# Varying a minibinder against an RNA 2',3'-cyclic phosphodiesterase

The target is the RNA 2',3'-cyclic phosphodiesterase from Hyphomicrobiales.

Target sequence: MPRLFTGIEVPPETGLMLGAFRGGLPGARWVEPSDYHVTLRFIGDVDGGMAEEIAAALAEARPRPPLTLALDGLASFGGERPHALFARVVPDPDLSELQAEHERILRQLGAEPDTRRFTPHVTLARLKRGAGPDGVAQYLAMQPVFPRLTFTARRVALYSARDSVGGGPYVVEAAYPLDDDPAPLGPA

Starting binder sequence: GIVLKVRELTMHAYLRGNQLTIIYERDRGRRRAVMIARVRDVDHALSFVMRLYRLLVRRYERSQ

Here is the predicted structure of the unmutated complex.
Amino acid sequence: MPRLFTGIEVPPETGLMLGAFRGGLPGARWVEPSDYHVTLRFIGDVDGGMAEEIAAALAEARPRPPLTLALDGLASFGGERPHALFARVVPDPDLSELQAEHERILRQLGAEPDTRRFTPHVTLARLKRGAGPDGVAQYLAMQPVFPRLTFTARRVALYSARDSVGGGPYVVEAAYPLDDDPAPLGPA
Amino acid sequence: GIVLKVRELTMHAYLRGNQLTIIYERDRGRRRAVMIARVRDVDHALSFVMRLYRLLVRRYERSQ
């Protein structure tokens, strides 16, 4: 069964810039730039019928203009046992409101509540054995100053994971443009 | 392209290869919703279209 989540794609030009931070951290399994994303709502394993129901329900999210998001800073999750290296997303109330709407939509479909605080980020690497807190600190000290990276999100994606261990590869199963203007209705 | 119209609901569906695009109107045409889905074949695309249609009809009827 595919594992689903909703998220924001990182555009290729931004991913290229983030790719410059790859390498130099023992124990890291680096995410491919084409798999970089900002997770909005984890959904989990569902069957095909429920996946279609979810995809259809997400189309009901209120219309929104494109989101301008910024990445600023590197950090790790896991404290004494680091498990991920990530780029921070600068707090954005519109992004948080979008996440909250996805929570509501999925709750209406019977999903269990996600009680975790929304902490938007772009995972760059998963960390396993060999990447202790000192290794992460040394890696961070050797990086150039993180440039503030700004990008425009013009759609929301419903992703599936082929590999349940995290970090990709991911498939965009459905996408929902962020556009207040009417979509074209003529022949495609 | 296929056009489905029931009461105030109008839905356009376009299939190009394995990409299904669905556009439907809300709020008397003041708003539009767009979904772009990856599908296996025409039957999967029709399943998607009919599922979304039924969902929208149910929500419309509940709001009456």

All structures and outcomes here come from computer prediction, and no binding has been measured.

1. What happens when the starting binder takes Val34Ser, Ile36Val and Phe48Met together? The candidate ranks far lower, so the start remains the working design. Originally, binder Val34 rests against target Pro177, Ile36 forms a backbone hydrogen bond with target Ala175, and Phe48, in the binder's helix, leans on target Glu52. Afterward the binder cannot be placed reliably. Polar serine may be a poor partner for the proline ring, but any of the changes could be responsible.

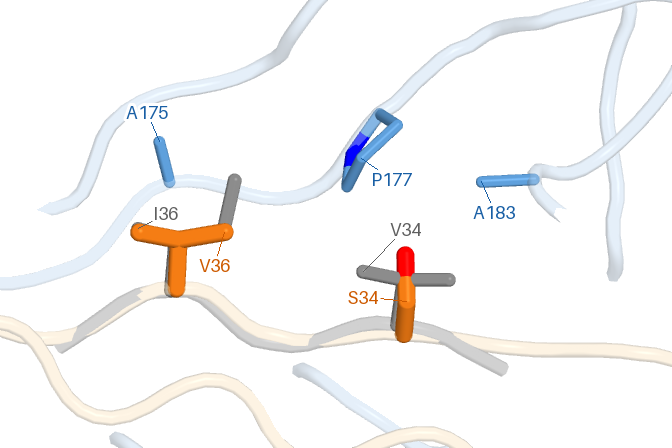
Val34Ser and Ile36Val are shown near target Ala175, Pro177 and Ala183, with old side chains gray, new ones orange and target residues blue. Only one of the repeated predictions is pictured each time, with dashes for its possible hydrogen bonds; the text follows the consensus of the predictions, so the two can differ.

2. How do Tyr14Ser, Arg32Trp and Val34Ile fare in the binder's strands? They are strongly disfavored by the calculation and are dropped. In the working design, Tyr14 grazes target Leu185, Val34 meets target Pro177, and Arg32 lies against Leu185 while hydrogen bonding to the backbone of target Ala183. The candidate has no dependable binding position. Rigid tryptophan may fail to reproduce arginine's flexible reach toward that backbone, although its effect is not isolated.

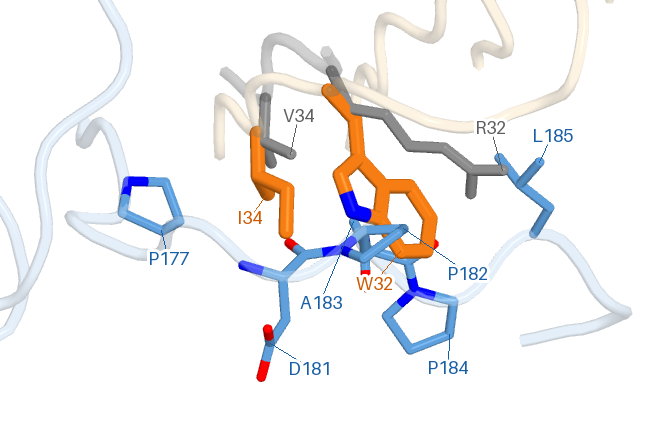
Arg32Trp and Val34Ile are overlaid on the earlier pose, beside target Pro177 and Asp181 through Leu185.

3. What does Phe48Leu do alone in the binder's helix? It is computed to be highly favorable and enters the working design. Leucine lies against target Glu52, as phenylalanine did. Around it, binder Arg26, His44 and Leu52 gain packing with target Pro63, Glu52 and Ala59, respectively, while Leu52 leaves target Ala56 and Tyr24 loses its hydrogen bond to target Glu60. The smaller side chain probably lets the binder's helix settle more comfortably against the target's.

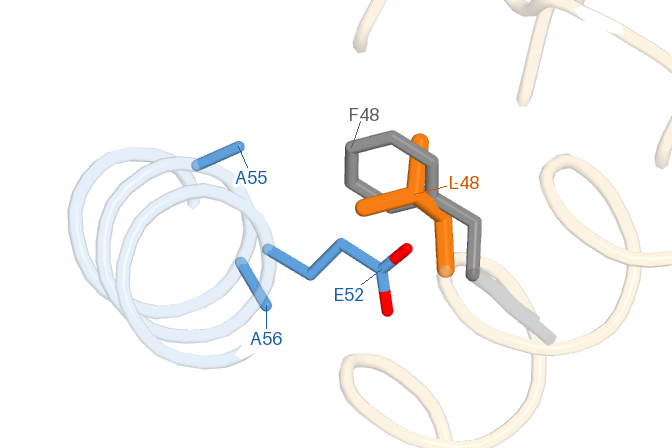
Phe48Leu is shown with target Glu52, Ala55 and Ala56.

4. What follows from making the binder's strands more hydrophobic with Arg26Trp, Arg30Trp and Arg32Leu? This candidate ranks much lower and is set aside. Binder Arg26 had hydrogen bonded to the target backbone at Glu60 and Ala61 and rested against Glu60 and Pro63, while Arg30 and Arg32 brushed target Ala183 and Asp179. No trustworthy arrangement is predicted after the changes. Removing so much positive charge beside an acidic surface is one possible cause.

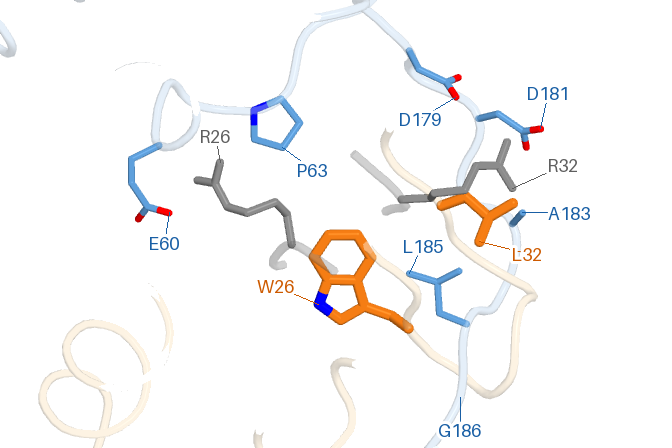
Arg26Trp and Arg32Leu are overlaid on the earlier pose, near target Glu60, Pro63, Asp179 and Leu185.

5. How does the binder respond to Met35Val and Arg59Lys? The pair is computed to be very unfavorable and is not kept. Binder Met35 had reached from its strand to target Ala55 and Tyr176, and Arg59, in the helix, had held target Glu60 through packing, a salt bridge and a hydrogen bond to its backbone. The new complex is too uncertain to interpret. Valine may be too short, or lysine may keep the charge without arginine's hydrogen bonding geometry.

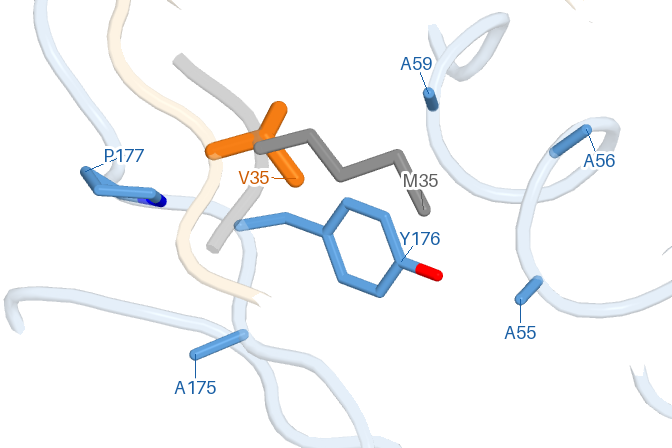
Met35Val is superimposed on the earlier pose, among target Ala55, Ala56, Ala59 and Tyr176.

6. Where does the single change Tyr24Leu rank? It ranks far lower, and tyrosine stays. From the binder's third strand, Tyr24 had made a hydrogen bond to the backbone of target Ala59. With leucine there, the binder's placement becomes uncertain. The loss belongs to this position alone and suggests a need for tyrosine's hydroxyl, its long aromatic shape, or both.

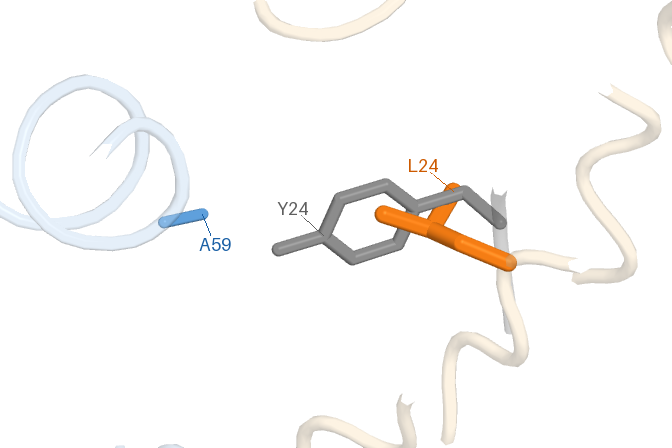
Tyr24Leu is overlaid on the earlier pose, next to target Ala59.

7. What comes of Arg7Gly in a binder loop, combined with Arg30Met in the fourth strand? The pair is strongly favored by the calculation, and both changes carry forward. Position 7 has no lasting target contact before or after. Arg30 only skimmed target Ala183, whereas Met30 settles against target Pro182. Binder Arg32 takes over target Pro63 from Arg26, Leu52 returns to target Ala56, and Tyr24 moves its hydrogen bond from target Ala59 to Glu60. Methionine's nonpolar contact may help, but so may glycine's freedom to bend a loop.

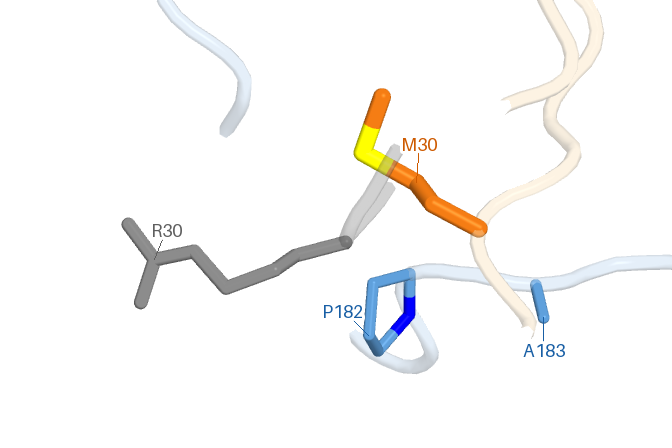
Arg30Met appears beside target Pro182 and Ala183.

8. How do Arg31Tyr, Arg32Val and Ile36Met perform in the binder's fourth strand? Together they rank much lower, leaving the working design as it is. There, Arg31 lightly touches target Pro182, Arg32 lies against target Pro63, and Ile36 pairs its backbone with target Ala175. The candidate yields no reliable pose. Short valine might not span the gap that Arg32 crosses, though the other changes could matter as much.

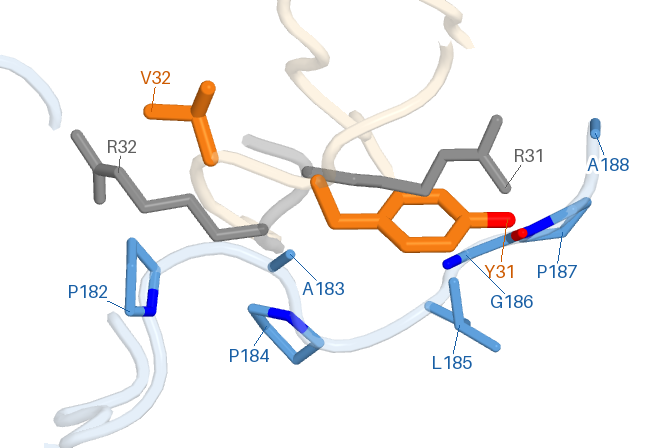
Arg32Val and Arg31Tyr are superimposed on the earlier pose, along target Pro182 through Ala188.

9. What if Ile36Met comes with Arg32Glu instead? This pair is heavily disfavored and is discarded. With no clear placement for the binder, neither Arg32's contact with target Pro63 nor Ile36's backbone bond to target Ala175 has a traceable successor. Glutamate could be repelled by target Asp179 and Asp181. However, this candidate and the previous one share Ile36Met, so losing a branched residue that suits a strand is also a plausible explanation.

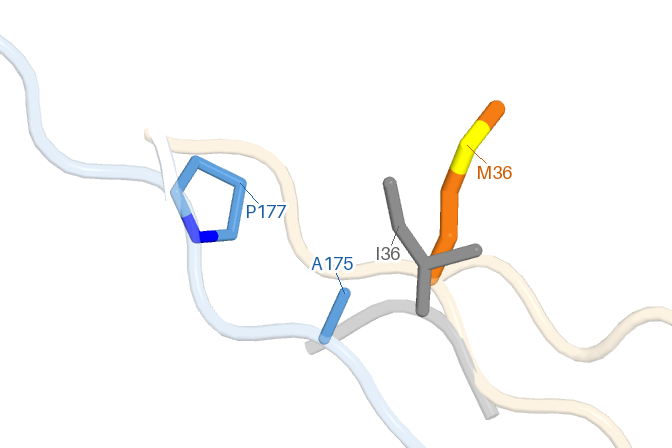
Ile36Met is overlaid on the earlier pose, with target Ala175 and Pro177.

10. What is the effect of Arg31Phe, Ala33Leu and Arg51His? It is computed to be very unfavorable, and none is retained. Binder Arg31 and Ala33 had only glancing contact with target Pro182 and Pro177, but Arg51, in the helix, lay along target Glu52 and Glu53 and formed salt bridges with them. The candidate's contacts cannot be assigned with confidence. Histidine, shorter and mostly uncharged, would probably struggle to keep those bridges, though the strand changes may contribute.

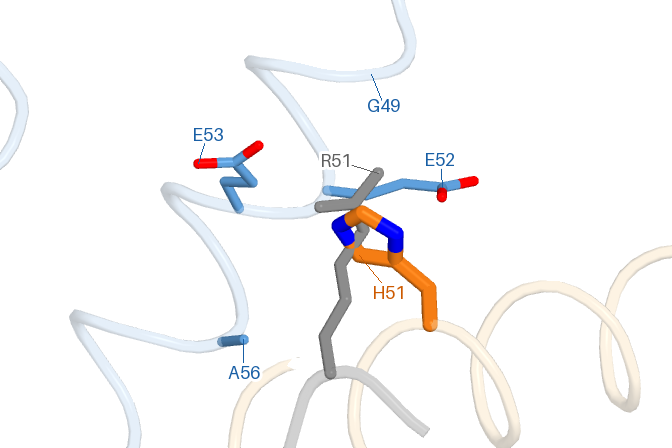
Arg51His is shown with target Gly49, Glu52, Glu53 and Ala56.

11. How does a candidate with Arg31Gln, Arg38Gln and Leu52Lys compare? It ranks far lower than the working design, which stands. Binder Arg31 had grazed target Pro182, and Leu52 had covered target Ala56. Arg38 had rested on target Val171 and Glu173, joining the latter by a salt bridge and backbone pairing. No convincing pose emerges for the candidate. Placing charged lysine against alanine's methyl group may be costly, as may losing the arginines.

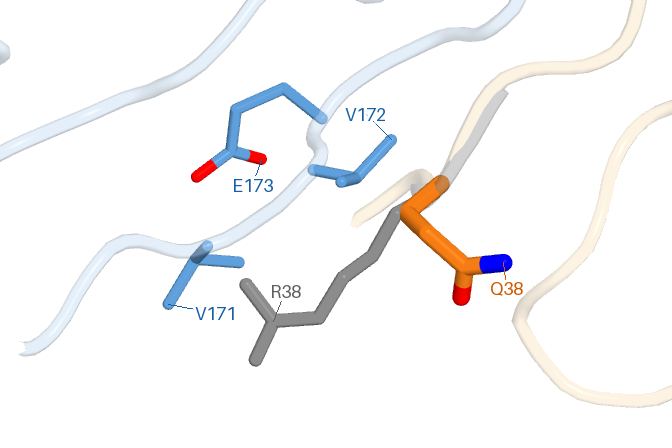
Arg38Gln is superimposed on the earlier pose, beside target Val171, Val172 and Glu173.

12. What happens when Leu52Val and Leu56Val shorten side chains in the binder's helix? The ranking is essentially unchanged, and the working design keeps its leucines. Val52 still meets target Ala56, and binder position 56 stays at the fringe of target Glu60. Binder Met35 and Leu55 gain contact with target Ala59 and Ala57, while Arg59 loses its hydrogen bond to the Glu60 backbone. This alanine-rich patch seems able to accommodate smaller nonpolar partners.

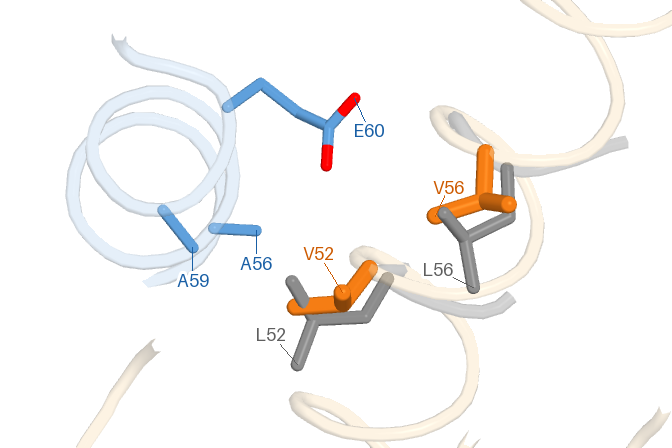
Leu52Val and Leu56Val appear with target Ala56, Ala59 and Glu60.

13. Where do Arg26Asn, Met30Arg and Ala33Val take the binder? The candidate ranks higher and becomes the working design. Arg26 by now had no persistent partner, whereas Asn26 lies against target Leu185 and hydrogen bonds to its backbone. The restored Arg30 trades methionine's contact with target Pro182 for packing on Leu185, a salt bridge to target Asp181 and a hydrogen bond to that residue's backbone. Val33 sits against target Pro177, which alanine scarcely reached. Binder Leu9 also meets Leu185, and Arg32 gains a salt bridge to target Asp179, although Tyr24 loses its bond to target Glu60. A fuller hold on the target's C-terminal loop likely explains the gain, which cannot be assigned to any one change.

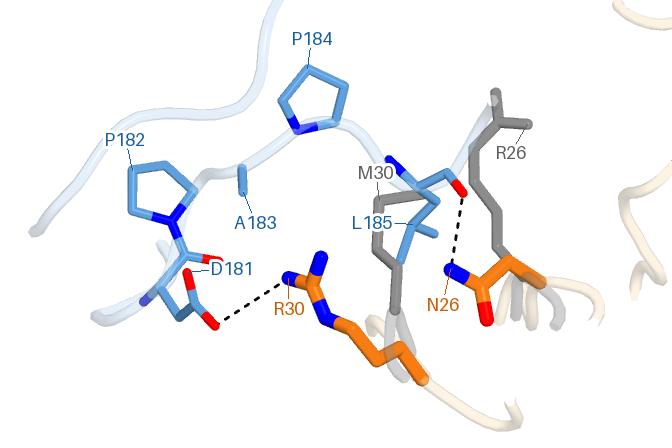
Met30Arg and Arg26Asn are shown along target Asp181 through Leu185.

14. What do Arg30Asp, Arg38His and Leu52Ile do together? They are computed to be roughly neutral and are not adopted. Asp30 gives up arginine's bonds to target Asp181 and only brushes target Leu185. His38 loses packing on target Val171 and Glu173 but keeps the backbone pairing, and Ile52 still covers target Ala56. Binder Tyr24 regains its hydrogen bond to target Glu60, which may compensate, but the contacts do not fully explain why the losses cost so little.

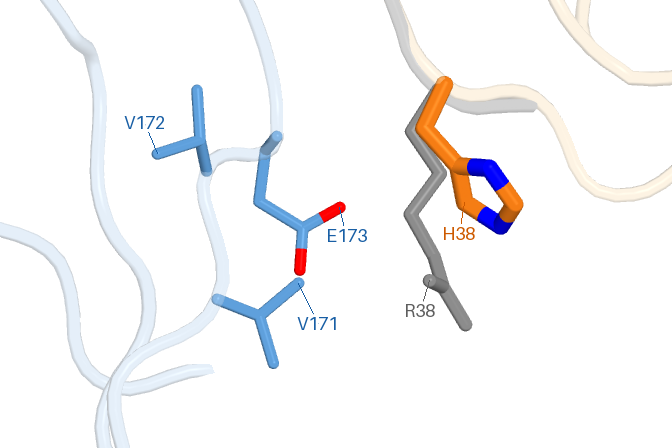
Arg38His is shown beside target Val171, Val172 and Glu173.

15. How does Leu48Pro fare in the binder's helix? It is disfavored by the calculation, so leucine remains. Proline hardly reaches target Glu52, where leucine sat snugly, and binder His44 also loses its packing there. Proline is short and lacks the backbone hydrogen that helical bonding needs, so it may both leave a gap and distort the helix.

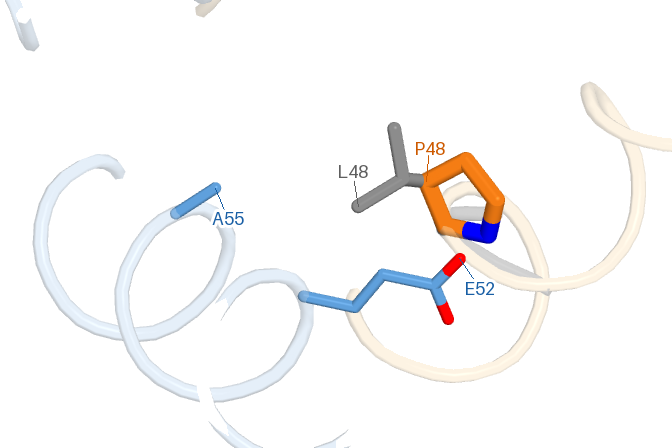
Leu48Pro appears with target Glu52 and Ala55.

16. What results from Arg40Ile in a binder loop, with Arg51Met and Leu52Tyr in the helix? The combination ranks far lower and is not carried forward. Ile40 loses arginine's faint contact with target Glu52. Met51 lies against target Glu52, Glu53 and Ala56 but cannot form arginine's salt bridges, while Tyr52 keeps target Ala56 and adds Ala59. The extra packing, and a new hydrogen bond from binder His44 to Glu52, may not offset the lost charge pairing. Tyrosine's bulk could also be a burden.

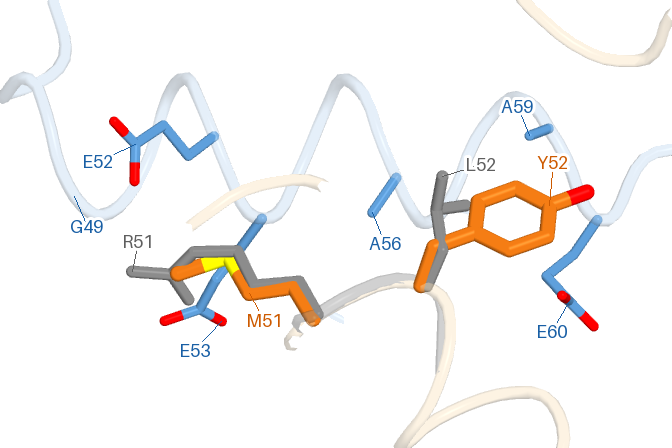
Arg51Met and Leu52Tyr are shown with target Glu52, Glu53, Ala56 and Ala59.

The best design overall is candidate 13, which ranks far higher than the start. It carries Arg7Gly, Arg26Asn, Ala33Val and Phe48Leu, with position 30 back to its original arginine.

Best binder sequence: GIVLKVGELTMHAYLRGNQLTIIYENDRGRRRVVMIARVRDVDHALSLVMRLYRLLVRRYERSQ

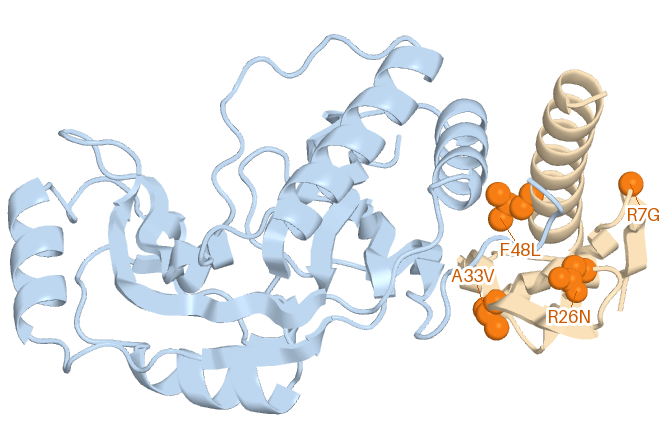
The whole final complex is shown with the target pale blue, the binder pale orange and the side chains that differ from the start as orange spheres.

Against the target's helix, the predictions favor moderately sized nonpolar side chains flanked by positive charge. The clearest preference is binder Leu48 against target Glu52, where it outranks both phenylalanine and proline. Binder Leu52 and Leu55 cover target Ala56, and valine or isoleucine appears tolerable at 52, while candidates with lysine or tyrosine there rank far lower. Binder Arg51 pairs with target Glu52 and Glu53, and Arg59 with target Glu60. Both arginines appear worth keeping, though neither is changed alone.

Along the target's strand, the predictions favor backbone pairing from binder Ile36 and Arg38 to target Ala175 and Glu173, with nonpolar Met35 and Val33 against target Tyr176 and Pro177. Histidine can preserve the pairing at 38. At the target's C-terminal loop, the favored design surrounds Leu185 with binder Leu9, Asn26, Arg30 and Arg32, and offers hydrogen bond donors to the backbone and positive charge to target Asp179 and Asp181. Position 30 accepts varied chemistry, whereas every candidate replacing Arg32 ranks far lower, always alongside other changes.

The predictions most directly discourage phenylalanine or proline at binder position 48 and leucine in place of Tyr24. The combined changes also suggest avoiding the loss of Arg32, Arg51 or Arg59 beside this acidic surface.